# Nanobody design against a dinitrogenase iron-molybdenum cofactor biosynthesis domain-containing protein

Target, from Methanobacteriaceae: MKIAVASSDQINTDHFGRARGFAIYQWNGDEVEFIEYMENNINPEEKHQWQEGLNILGDCEVIIASQAGMKAKYGIKKANLKLVEDEGTIEEVLERFIKHEKFMSKL

Starting nanobody: QVQLQESGGGSVQPGGSLTLSCAASGYTFSDLLMGWFRQAPGKENEGVAAIYPNSDTATYADSVKGRFTISRDNAKDTVYLRMNSLKPEDTAIYYCASARYIRGSDPLEVYWGQGTQVTVSS

Backbone model:
């Protein structure tokens, strides 16, 4: 499972449409591994540029961001991607996501 | 000791709606992962919906997306499952479940309610 975390400083989550990039992680069901940081070459203040972010994230299954606009939420849903809105450090939001997924699937 | 009490189950026709409730006690509610699980006859227990502690963020099984909504009311220490457009396939015992969020690698400890029957049939 590939997880994209919207982040501008590679420490904290950021808004999906305004983040400077996405920290990409691979989760194998047990461990999480950092893969790369993908820079977001869009102007975060312009609408419709969230579509370019989605194209870059084409093989990701989950997006974690502090917030996302309504059009971005709709586009993420249409692309069959899961959006998690969570605020904190990348480490904190990844840990919460994994525990939530383990809770959901443990049964 | 987290204690969970479900209510709101029953029988409804296909296309109908029900809302399940689960009251939690014995721990700080805002620190609990809360969720709904179900077990249909002859099937394994499956996760239906779960909601983050202190958040509106929720996840759903693919089979219920767009039809079910989980929510929490921290003032009442209660989680809800609003089920719309019910299908016969949704017939199951529905269980409220919770887990204490503990940072680090500690084993996930899950607490269960007694279950409430939902039957969808003509």
């Amino acid at each position: 499972m590939k997880i994209a975390v919207a982040s501008s400083d590679q420490i904290n989550t950021d808004h999906f449409g305004r983040a400077r990039g996405f920290a990409i992680y691979q989760w194998n069901g047990d461990e999480v591994e950092f893969i790369e940081y993908m820079e977001n070459n869009i102007n975060p203040e312009e609408k419709h540029q969230w579509q370019e972010g989605l194209n870059i994230l084409g093989d990701c299954e989950v997006i974690i961001a502090s917030q996302a606009g309504m059009k971005a939420k709709y586009g993420i849903k249409k692309a069959n991607l899961k959006l998690v809105e969570d605020e904190g450090t990348i480490e904190e939001v990844l840990e919460r996501f994994i525990k939530h997924e383990k809770f959901m699937s443990k049964l | 000791q987290v204690q969970l009490q479900e209510s709101g189950g029953g029988s409804v026709q296909p296309g109908g709606s029900l809302t399940l409730s689960c009251a939690a006690s014995g721990y700080t509610f805002s620190d609990l992962l809360m969720g709904w699980f179900r077990q249909a006859p002859g099937k394994e227990n499956e996760g239906v919906a779960a909601i983050y502690p202190n958040s509106d963020t929720a996840t759903y099984a693919d089979s219920v997306k767009g039809r079910f909504t989980i929510s929490r009311d921290n003032a009442k220490d209660t989680v809800y499952l609003r089920m719309n457009s019910l299908k016969p396939e949704d017939t199951a015992i529905y269980y409220c479940a919770s887990a204490r969020y503990i940072r680090g690698s500690d084993p996930l400890e899950v607490y269960w309610g007694q279950g409430t029957q939902v039957t969808v049939s003509s």

The site combined a helical surface around target His100 and Phe103 with a strand carrying target Val84 and Glu85. All three CDR loops and part of the binder's framework touched it.

Every structure and binding effect described here was predicted by computation rather than measured. Numbering runs sequentially along each chain, without an antibody scheme, and mutated residues always belong to the binder.

## Mutant 1

The starting design, the first incumbent, received p.Gly35Arg and p.Thr59Ile. Gly35 (CDR1) had grazed target Phe103, and Thr59 (CDR2) had hydrogen-bonded to target His100.

Predicted affinity decreased. No reliable pose emerged, but arginine may have crowded the interface, and isoleucine lacks threonine's hydrogen-bonding hydroxyl.

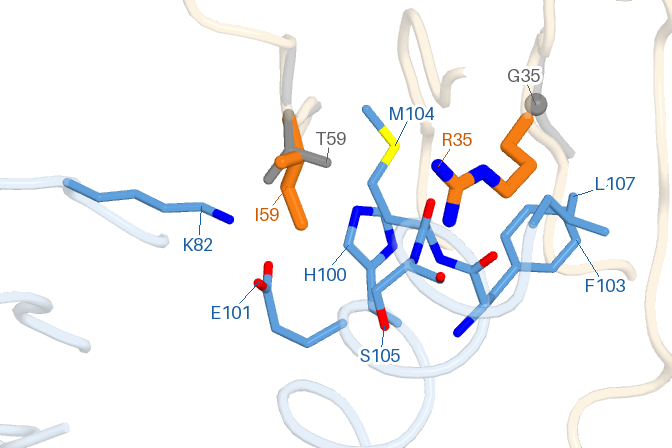
The p.Thr59Ile and p.Gly35Arg mutant is laid onto the earlier pose near target His100 and Phe103, with old side chains gray, new ones orange and target residues blue. The close-ups each come from a single predicted structure, whose polar contacts are dashed; the text counts only contacts that most of the models share.

## Mutant 2

Here p.Gly35Asn accompanied p.Val110Ala. Gly35 had skimmed target Phe103, while Val110 (CDR3) had rested against target Phe103 and Lys106.

The pair left the predicted hold looser, and the binder's placement was uncertain. Position 35 may have little room, or alanine may have covered too little of the aromatic ring.

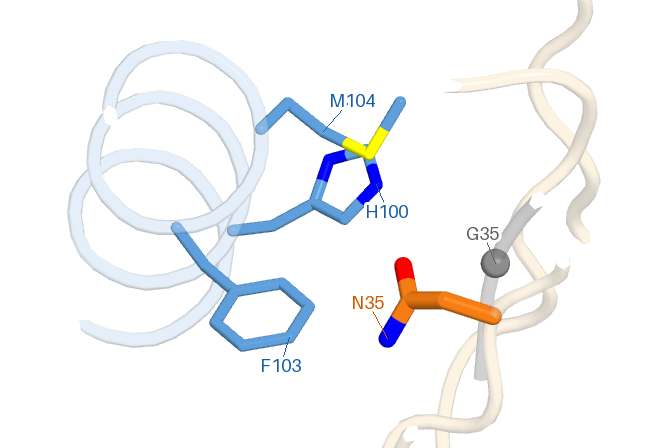
Mutation p.Gly35Asn is shown beside target His100, Phe103 and Met104.

## Mutant 3

This mutant combined p.Leu33Asp and p.Asp106Asn. Leu33 (CDR1) had lain against target His100 and Phe103, while Asp106 (CDR3) had no lasting contact.

The mutations stabilized the modelled complex, making this the incumbent. Asp33 kept both contacts, and Asn106 brushed target Asp30 and Lys102. Aspartate may suit the histidine, or neutralizing position 106 may have eased repulsion from target Asp30.

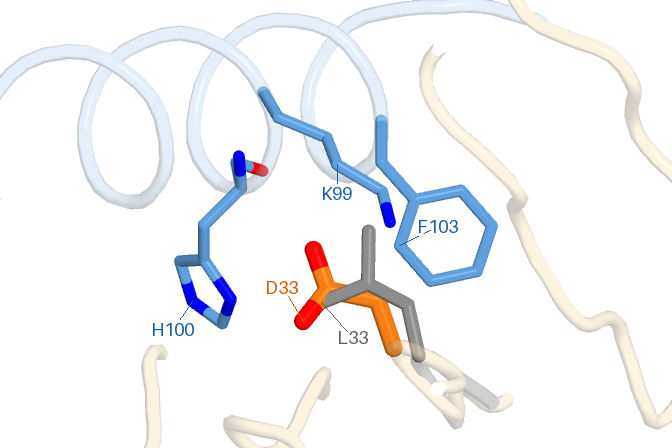
Mutation p.Leu33Asp is shown beside target Lys99, His100 and Phe103.

## Mutant 4

The mutations were p.Asp33Leu, p.Ala50Asn, p.Ile51Pro and p.Asn106Phe. Asp33 had contacted target His100 and Phe103. In CDR2, Ala50 had met that phenylalanine and Ile51 had grazed the histidine. Asn106 had brushed target Asp30 and Lys102.

When modelled, the complex was about as stable, so the incumbent stayed. Leu33 added target Lys99, Asn50 hydrogen-bonded to target His100, and Phe106 met target Glu95. Binder Thr59 stopped packing against target His100, so gains and losses may have cancelled.

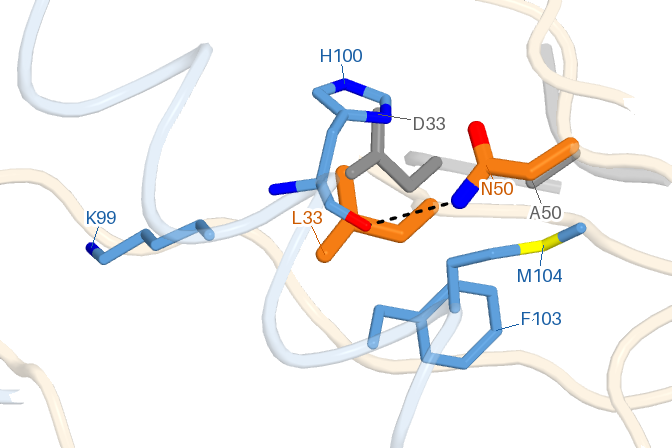
Mutations p.Asp33Leu and p.Ala50Asn appear with target His100, Phe103 and Met104.

## Mutant 5

CDR2 received p.Ser55Gly and p.Thr57Ser. Ser55 had lightly touched target Glu85, and Thr57 had leaned on target Val84.

The mutant showed improved predicted binding and became the incumbent. Gly55 made no persistent contact. Ser57 kept target Val84 and restored a hydrogen bond to the target Glu85 backbone that Thr57 had made in the starting design. Binder Ala50 also reached target Met104. Smaller residues perhaps let the loop settle against the strand.

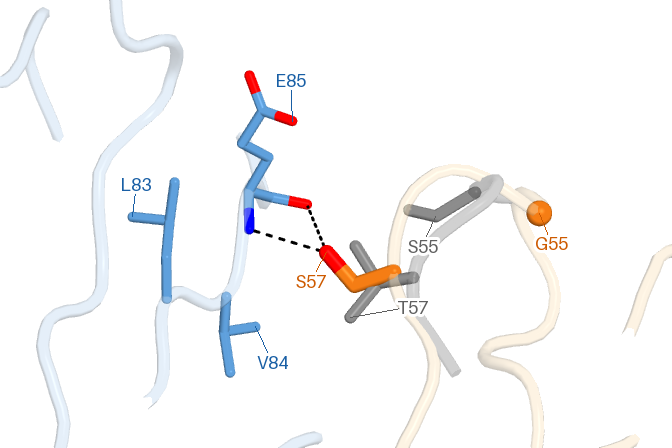
Mutations p.Thr57Ser and p.Ser55Gly appear with target Val84 and Glu85.

## Mutant 6

Next came p.Ala50Asn and p.Pro53Tyr in CDR2. Ala50 had abutted target Phe103 and Met104, and Pro53 had grazed target Lys99.

Judged against the incumbent, the predicted hold was looser. Asn50 kept both partners, while Tyr53 hydrogen-bonded to target Asp86 and met target Arg96. However, binder Tyr52 lost packing with target Arg96 and Phe97, as did binder Asp33 with target His100, possibly outweighing the gains.

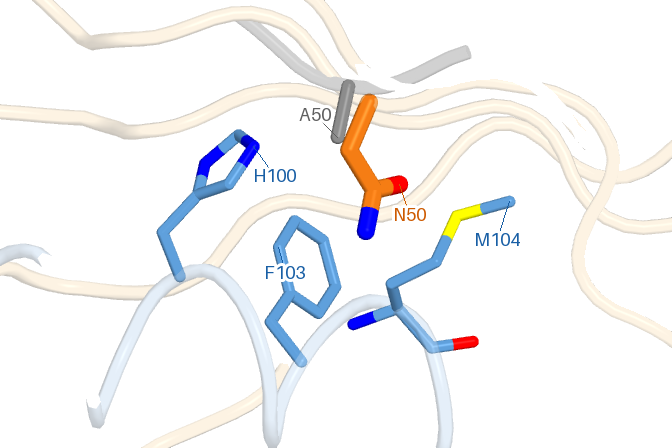
Mutation p.Ala50Asn is shown beside target His100, Phe103 and Met104.

## Mutant 7

This mutant carried p.Ile51Phe, p.Ser57Ile, p.Arg103Gln and p.Leu108Phe. Ile51 had skimmed target His100, and Ser57 had engaged the target strand. In CDR3, Arg103 had formed a salt bridge with target Glu95, and Leu108 had covered target Lys99, Lys102 and Phe103.

Predicted affinity fell sharply, with no dependable pose. Glutamine cannot form that salt bridge, and three larger side chains may have caused crowding.

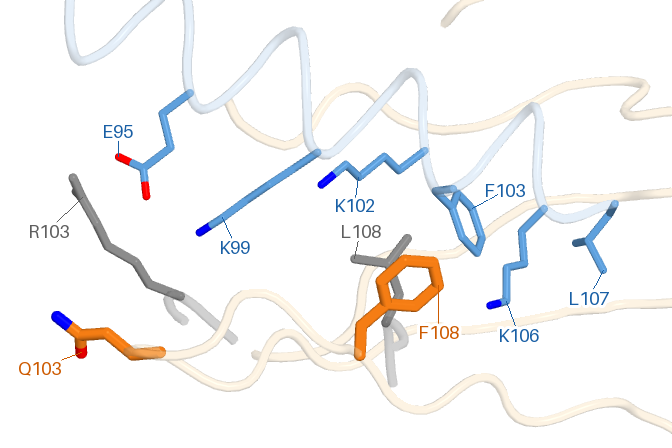
Mutations p.Leu108Phe and p.Arg103Gln appear with target Glu95, Lys99 and Phe103.

## Mutant 8

CDR3 received p.Asn106Asp and p.Glu109Asn. In the incumbent, Asn106 had hydrogen-bonded to target Lys102, and Glu109 had no regular partner.

The pair left the predicted hold about as it was and was not kept. Neither new residue made lasting contact, while binder Trp112 gained target Leu107. The lost hydrogen bond was probably minor or compensated for.

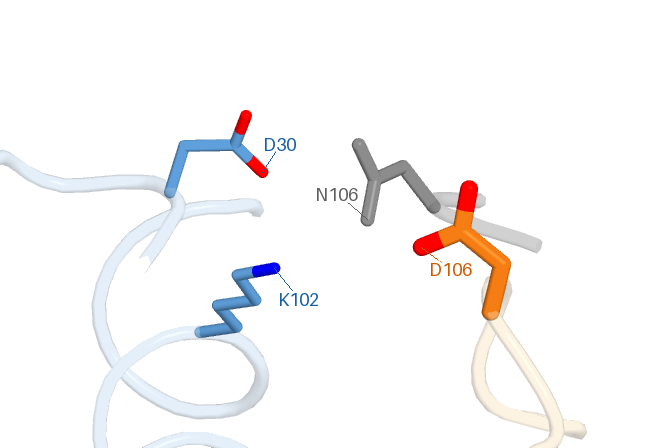
Mutation p.Asn106Asp is shown beside target Asp30 and Lys102.

## Mutant 9

The mutations were p.Tyr52Gln, p.Ser98Val, p.Ala99Tyr and p.Asn106Val. Tyr52 (CDR2) had nestled among target Val84, Arg96, Phe97 and His100. In CDR3, Ala99 and, faintly, Ser98 had touched target Phe103, while Asn106 had bonded to target Lys102.

The set greatly destabilized the modelled complex, leaving its arrangement unresolved. Losing a ring that bridged strand and helix is one plausible cause, and bulk at position 99 is another.

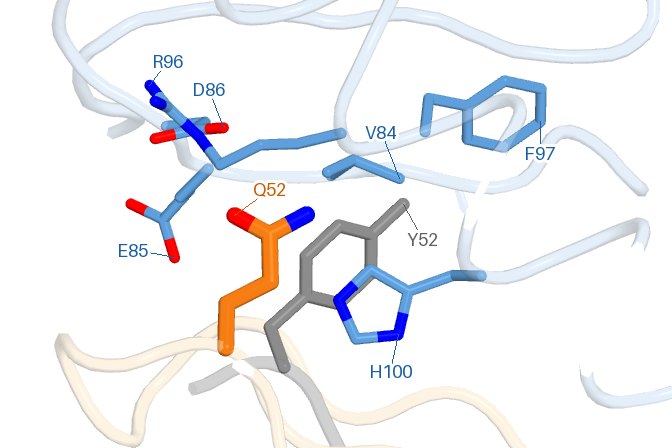
Mutation p.Tyr52Gln is shown beside target Val84, Phe97 and His100.

## Mutant 10

Here p.Tyr52Ser accompanied p.Pro107Val. Tyr52 had spanned the target's strand and helix, while Pro107 (CDR3) had no sustained contact.

When modelled, the complex was strongly destabilized. The binder adopted a different pose, with Ser52 just reaching target Leu107 and Val107 grazing target Lys82. Serine was probably too small to replace the ring, though losing proline may also have loosened CDR3.

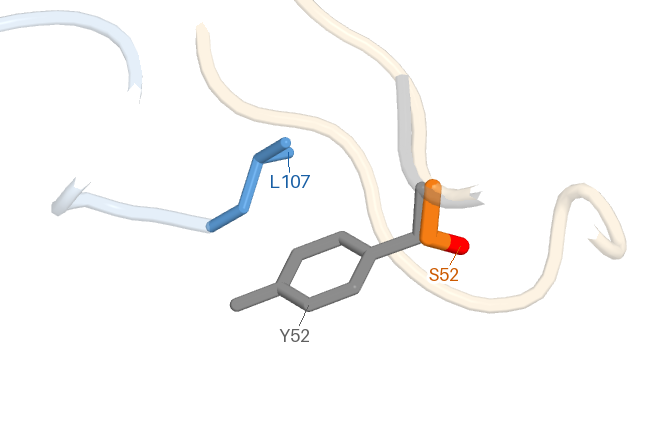
Mutation p.Tyr52Ser appears near target Leu107, with the old binder laid onto the new pose.

## Mutant 11

This mutant combined p.Tyr52Phe with p.Arg100Asp, p.Tyr101Ile and p.Ile102Val in CDR3. Tyr52 had contacted target Val84, Arg96, Phe97 and His100, and Tyr101 had met target Lys99. The other two had no stable partners.

It showed greatly improved predicted binding and became the incumbent. Phe52 kept all its partners except target Arg96, which Ile101 now contacted alongside target Lys99. Val102 grazed that arginine, and Asp100 remained unengaged. New hydrogen bonds joined binder Asn54 to the target Glu85 backbone, and the binder Gly104 backbone to target Lys99. Better nonpolar packing and less positive charge near a basic helix may both have helped, but no mutation was tested alone.

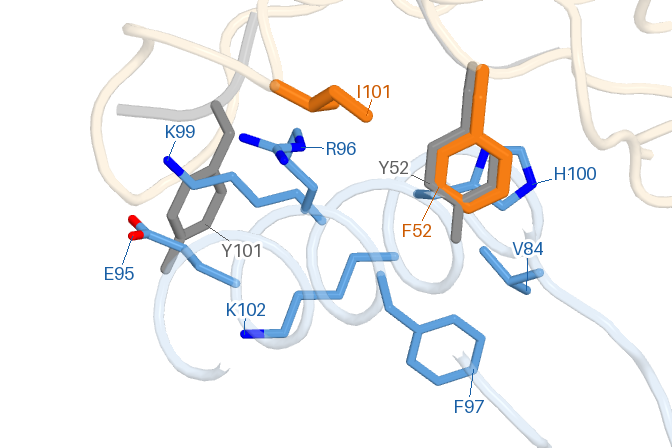
Mutations p.Tyr52Phe and p.Tyr101Ile appear with target Val84, Arg96, Phe97 and Lys99.

## Mutant 12

Next came p.Ala50Ser and p.Ser98Met. Ala50 had sat against target Phe103 and Met104, and Ser98 had skimmed the former.

Against the incumbent, the predicted hold was much looser. Ser50 hydrogen-bonded to target His100 but lost target Met104, while Met98 still only grazed target Phe103. These small changes do not explain so large a drop.

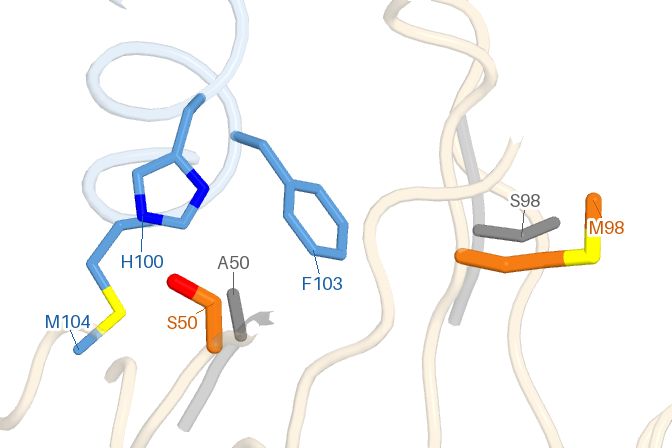
Mutations p.Ala50Ser and p.Ser98Met appear with target His100, Phe103 and Met104.

## Mutant 13

This mutant paired p.Asp33Met with p.Ala97Phe. Asp33 had hydrogen-bonded to target His100 and, like Ala97 (CDR3), pressed against target Phe103.

Predicted affinity decreased steeply, and no trustworthy pose was found. Methionine would forfeit the hydrogen bond, and phenylalanine may have filled space needed by the target's ring.

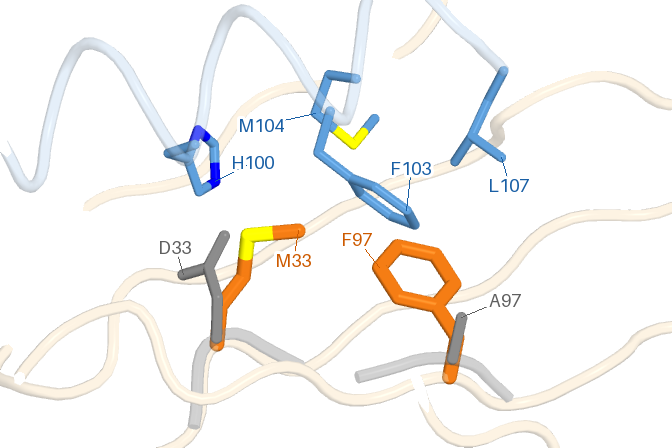
Mutations p.Asp33Met and p.Ala97Phe appear with target His100 and Phe103.

## Mutant 14

The mutations were p.Asp33Gln, p.Ser98Arg, p.Ile101Leu and p.Leu108Ala. Asp33 had engaged target His100 and Phe103, and Ser98 had brushed the latter. Ile101 had lain against target Arg96 and Lys99, and Leu108 against target Lys99 and Phe103.

They left the predicted hold far looser, with the placement uncertain. Alanine probably removed useful packing, and arginine added bulk and charge near the target's phenylalanine.

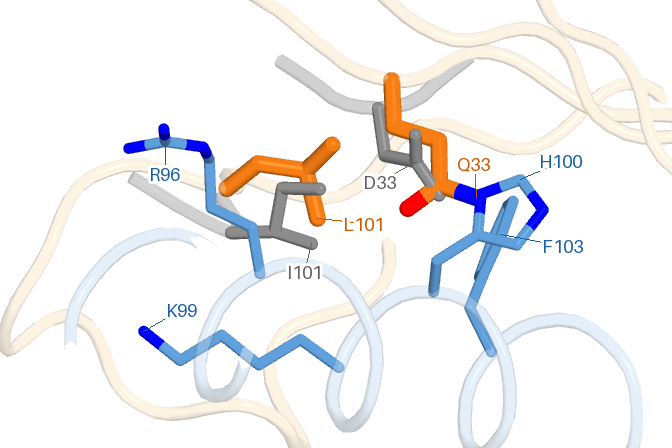
Mutations p.Asp33Gln and p.Ile101Leu appear with target Arg96, Lys99, His100 and Phe103.

## Mutant 15

Here p.Phe52Gln accompanied p.Ala97Glu. Phe52 had contacted target Val84, Phe97 and His100, and Ala97 had met target Phe103.

The pair severely destabilized the modelled complex, and no clear pose remained. Both mutations put polar groups at largely nonpolar contacts, where shedding water was probably costly.

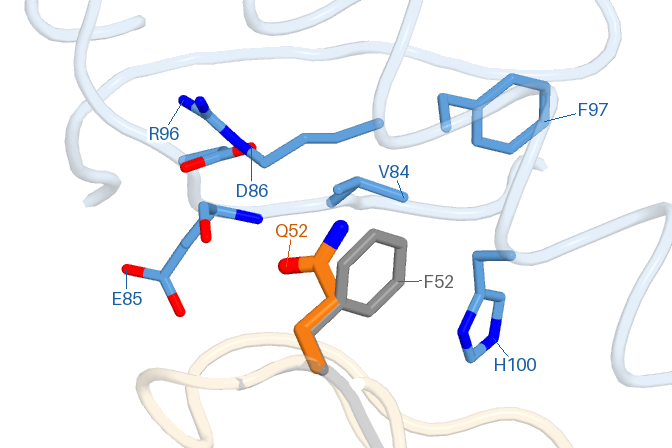
The mutant carrying p.Phe52Gln is laid onto the earlier pose near target Val84, Phe97 and His100.

## Mutant 16

This mutant carried p.Phe52Leu and p.Gly104Val. Phe52 had rested among target Val84, Phe97 and His100, and the Gly104 backbone (CDR3) had hydrogen-bonded to target Lys99.

When modelled, the complex was greatly destabilized. Val104 preserved the bond, but Leu52 retained only target His100. Leucine apparently lacked the ring's reach, although valine may also have strained CDR3.

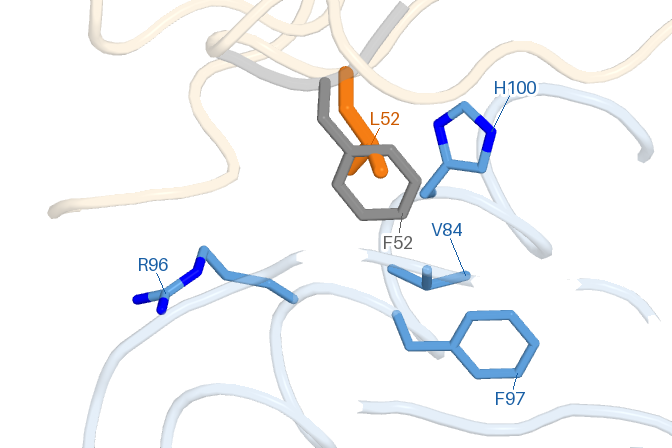
Mutation p.Phe52Leu is shown beside target Val84, Phe97 and His100.

## The resulting design

Mutant 11 was best overall, with predicted binding far better than at the start. It carried p.Leu33Asp, p.Tyr52Phe, p.Ser55Gly, p.Thr57Ser, p.Arg100Asp, p.Tyr101Ile, p.Ile102Val and p.Asp106Asn.

Final sequence: QVQLQESGGGSVQPGGSLTLSCAASGYTFSDLDMGWFRQAPGKENEGVAAIFPNGDSATYADSVKGRFTISRDNAKDTVYLRMNSLKPEDTAIYYCASADIVRGSNPLEVYWGQGTQVTVSS

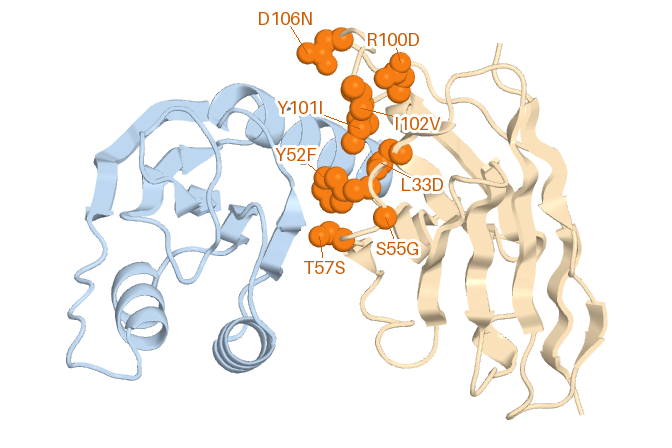
The whole final complex is shown with the target pale blue, the binder pale orange and side chains that differ from the start as orange spheres.

## What the target wants

The predictions favored an aromatic ring at binder position 52, spanning target Val84, Phe97 and His100. Around target Phe103, they favored a nonpolar cradle of small binder residues (Ala50, Ala97, Ala99) and larger ones (Phe37, Leu108, Val110).

Polar contacts completed the preferred interface. Binder Asp33 and Thr59 hydrogen-bonded to target His100, and binder Asn54 and Ser57 to the target Glu85 backbone. Binder Ile101 and the Gly104 backbone engaged target Lys99.

Since mutations always came in groups, individual preferences remain inferences. The predictions argued against losing the ring at 52, enlarging 35 or 97 through 99, shrinking 108 or 110, and trading established packing for a new hydrogen bond.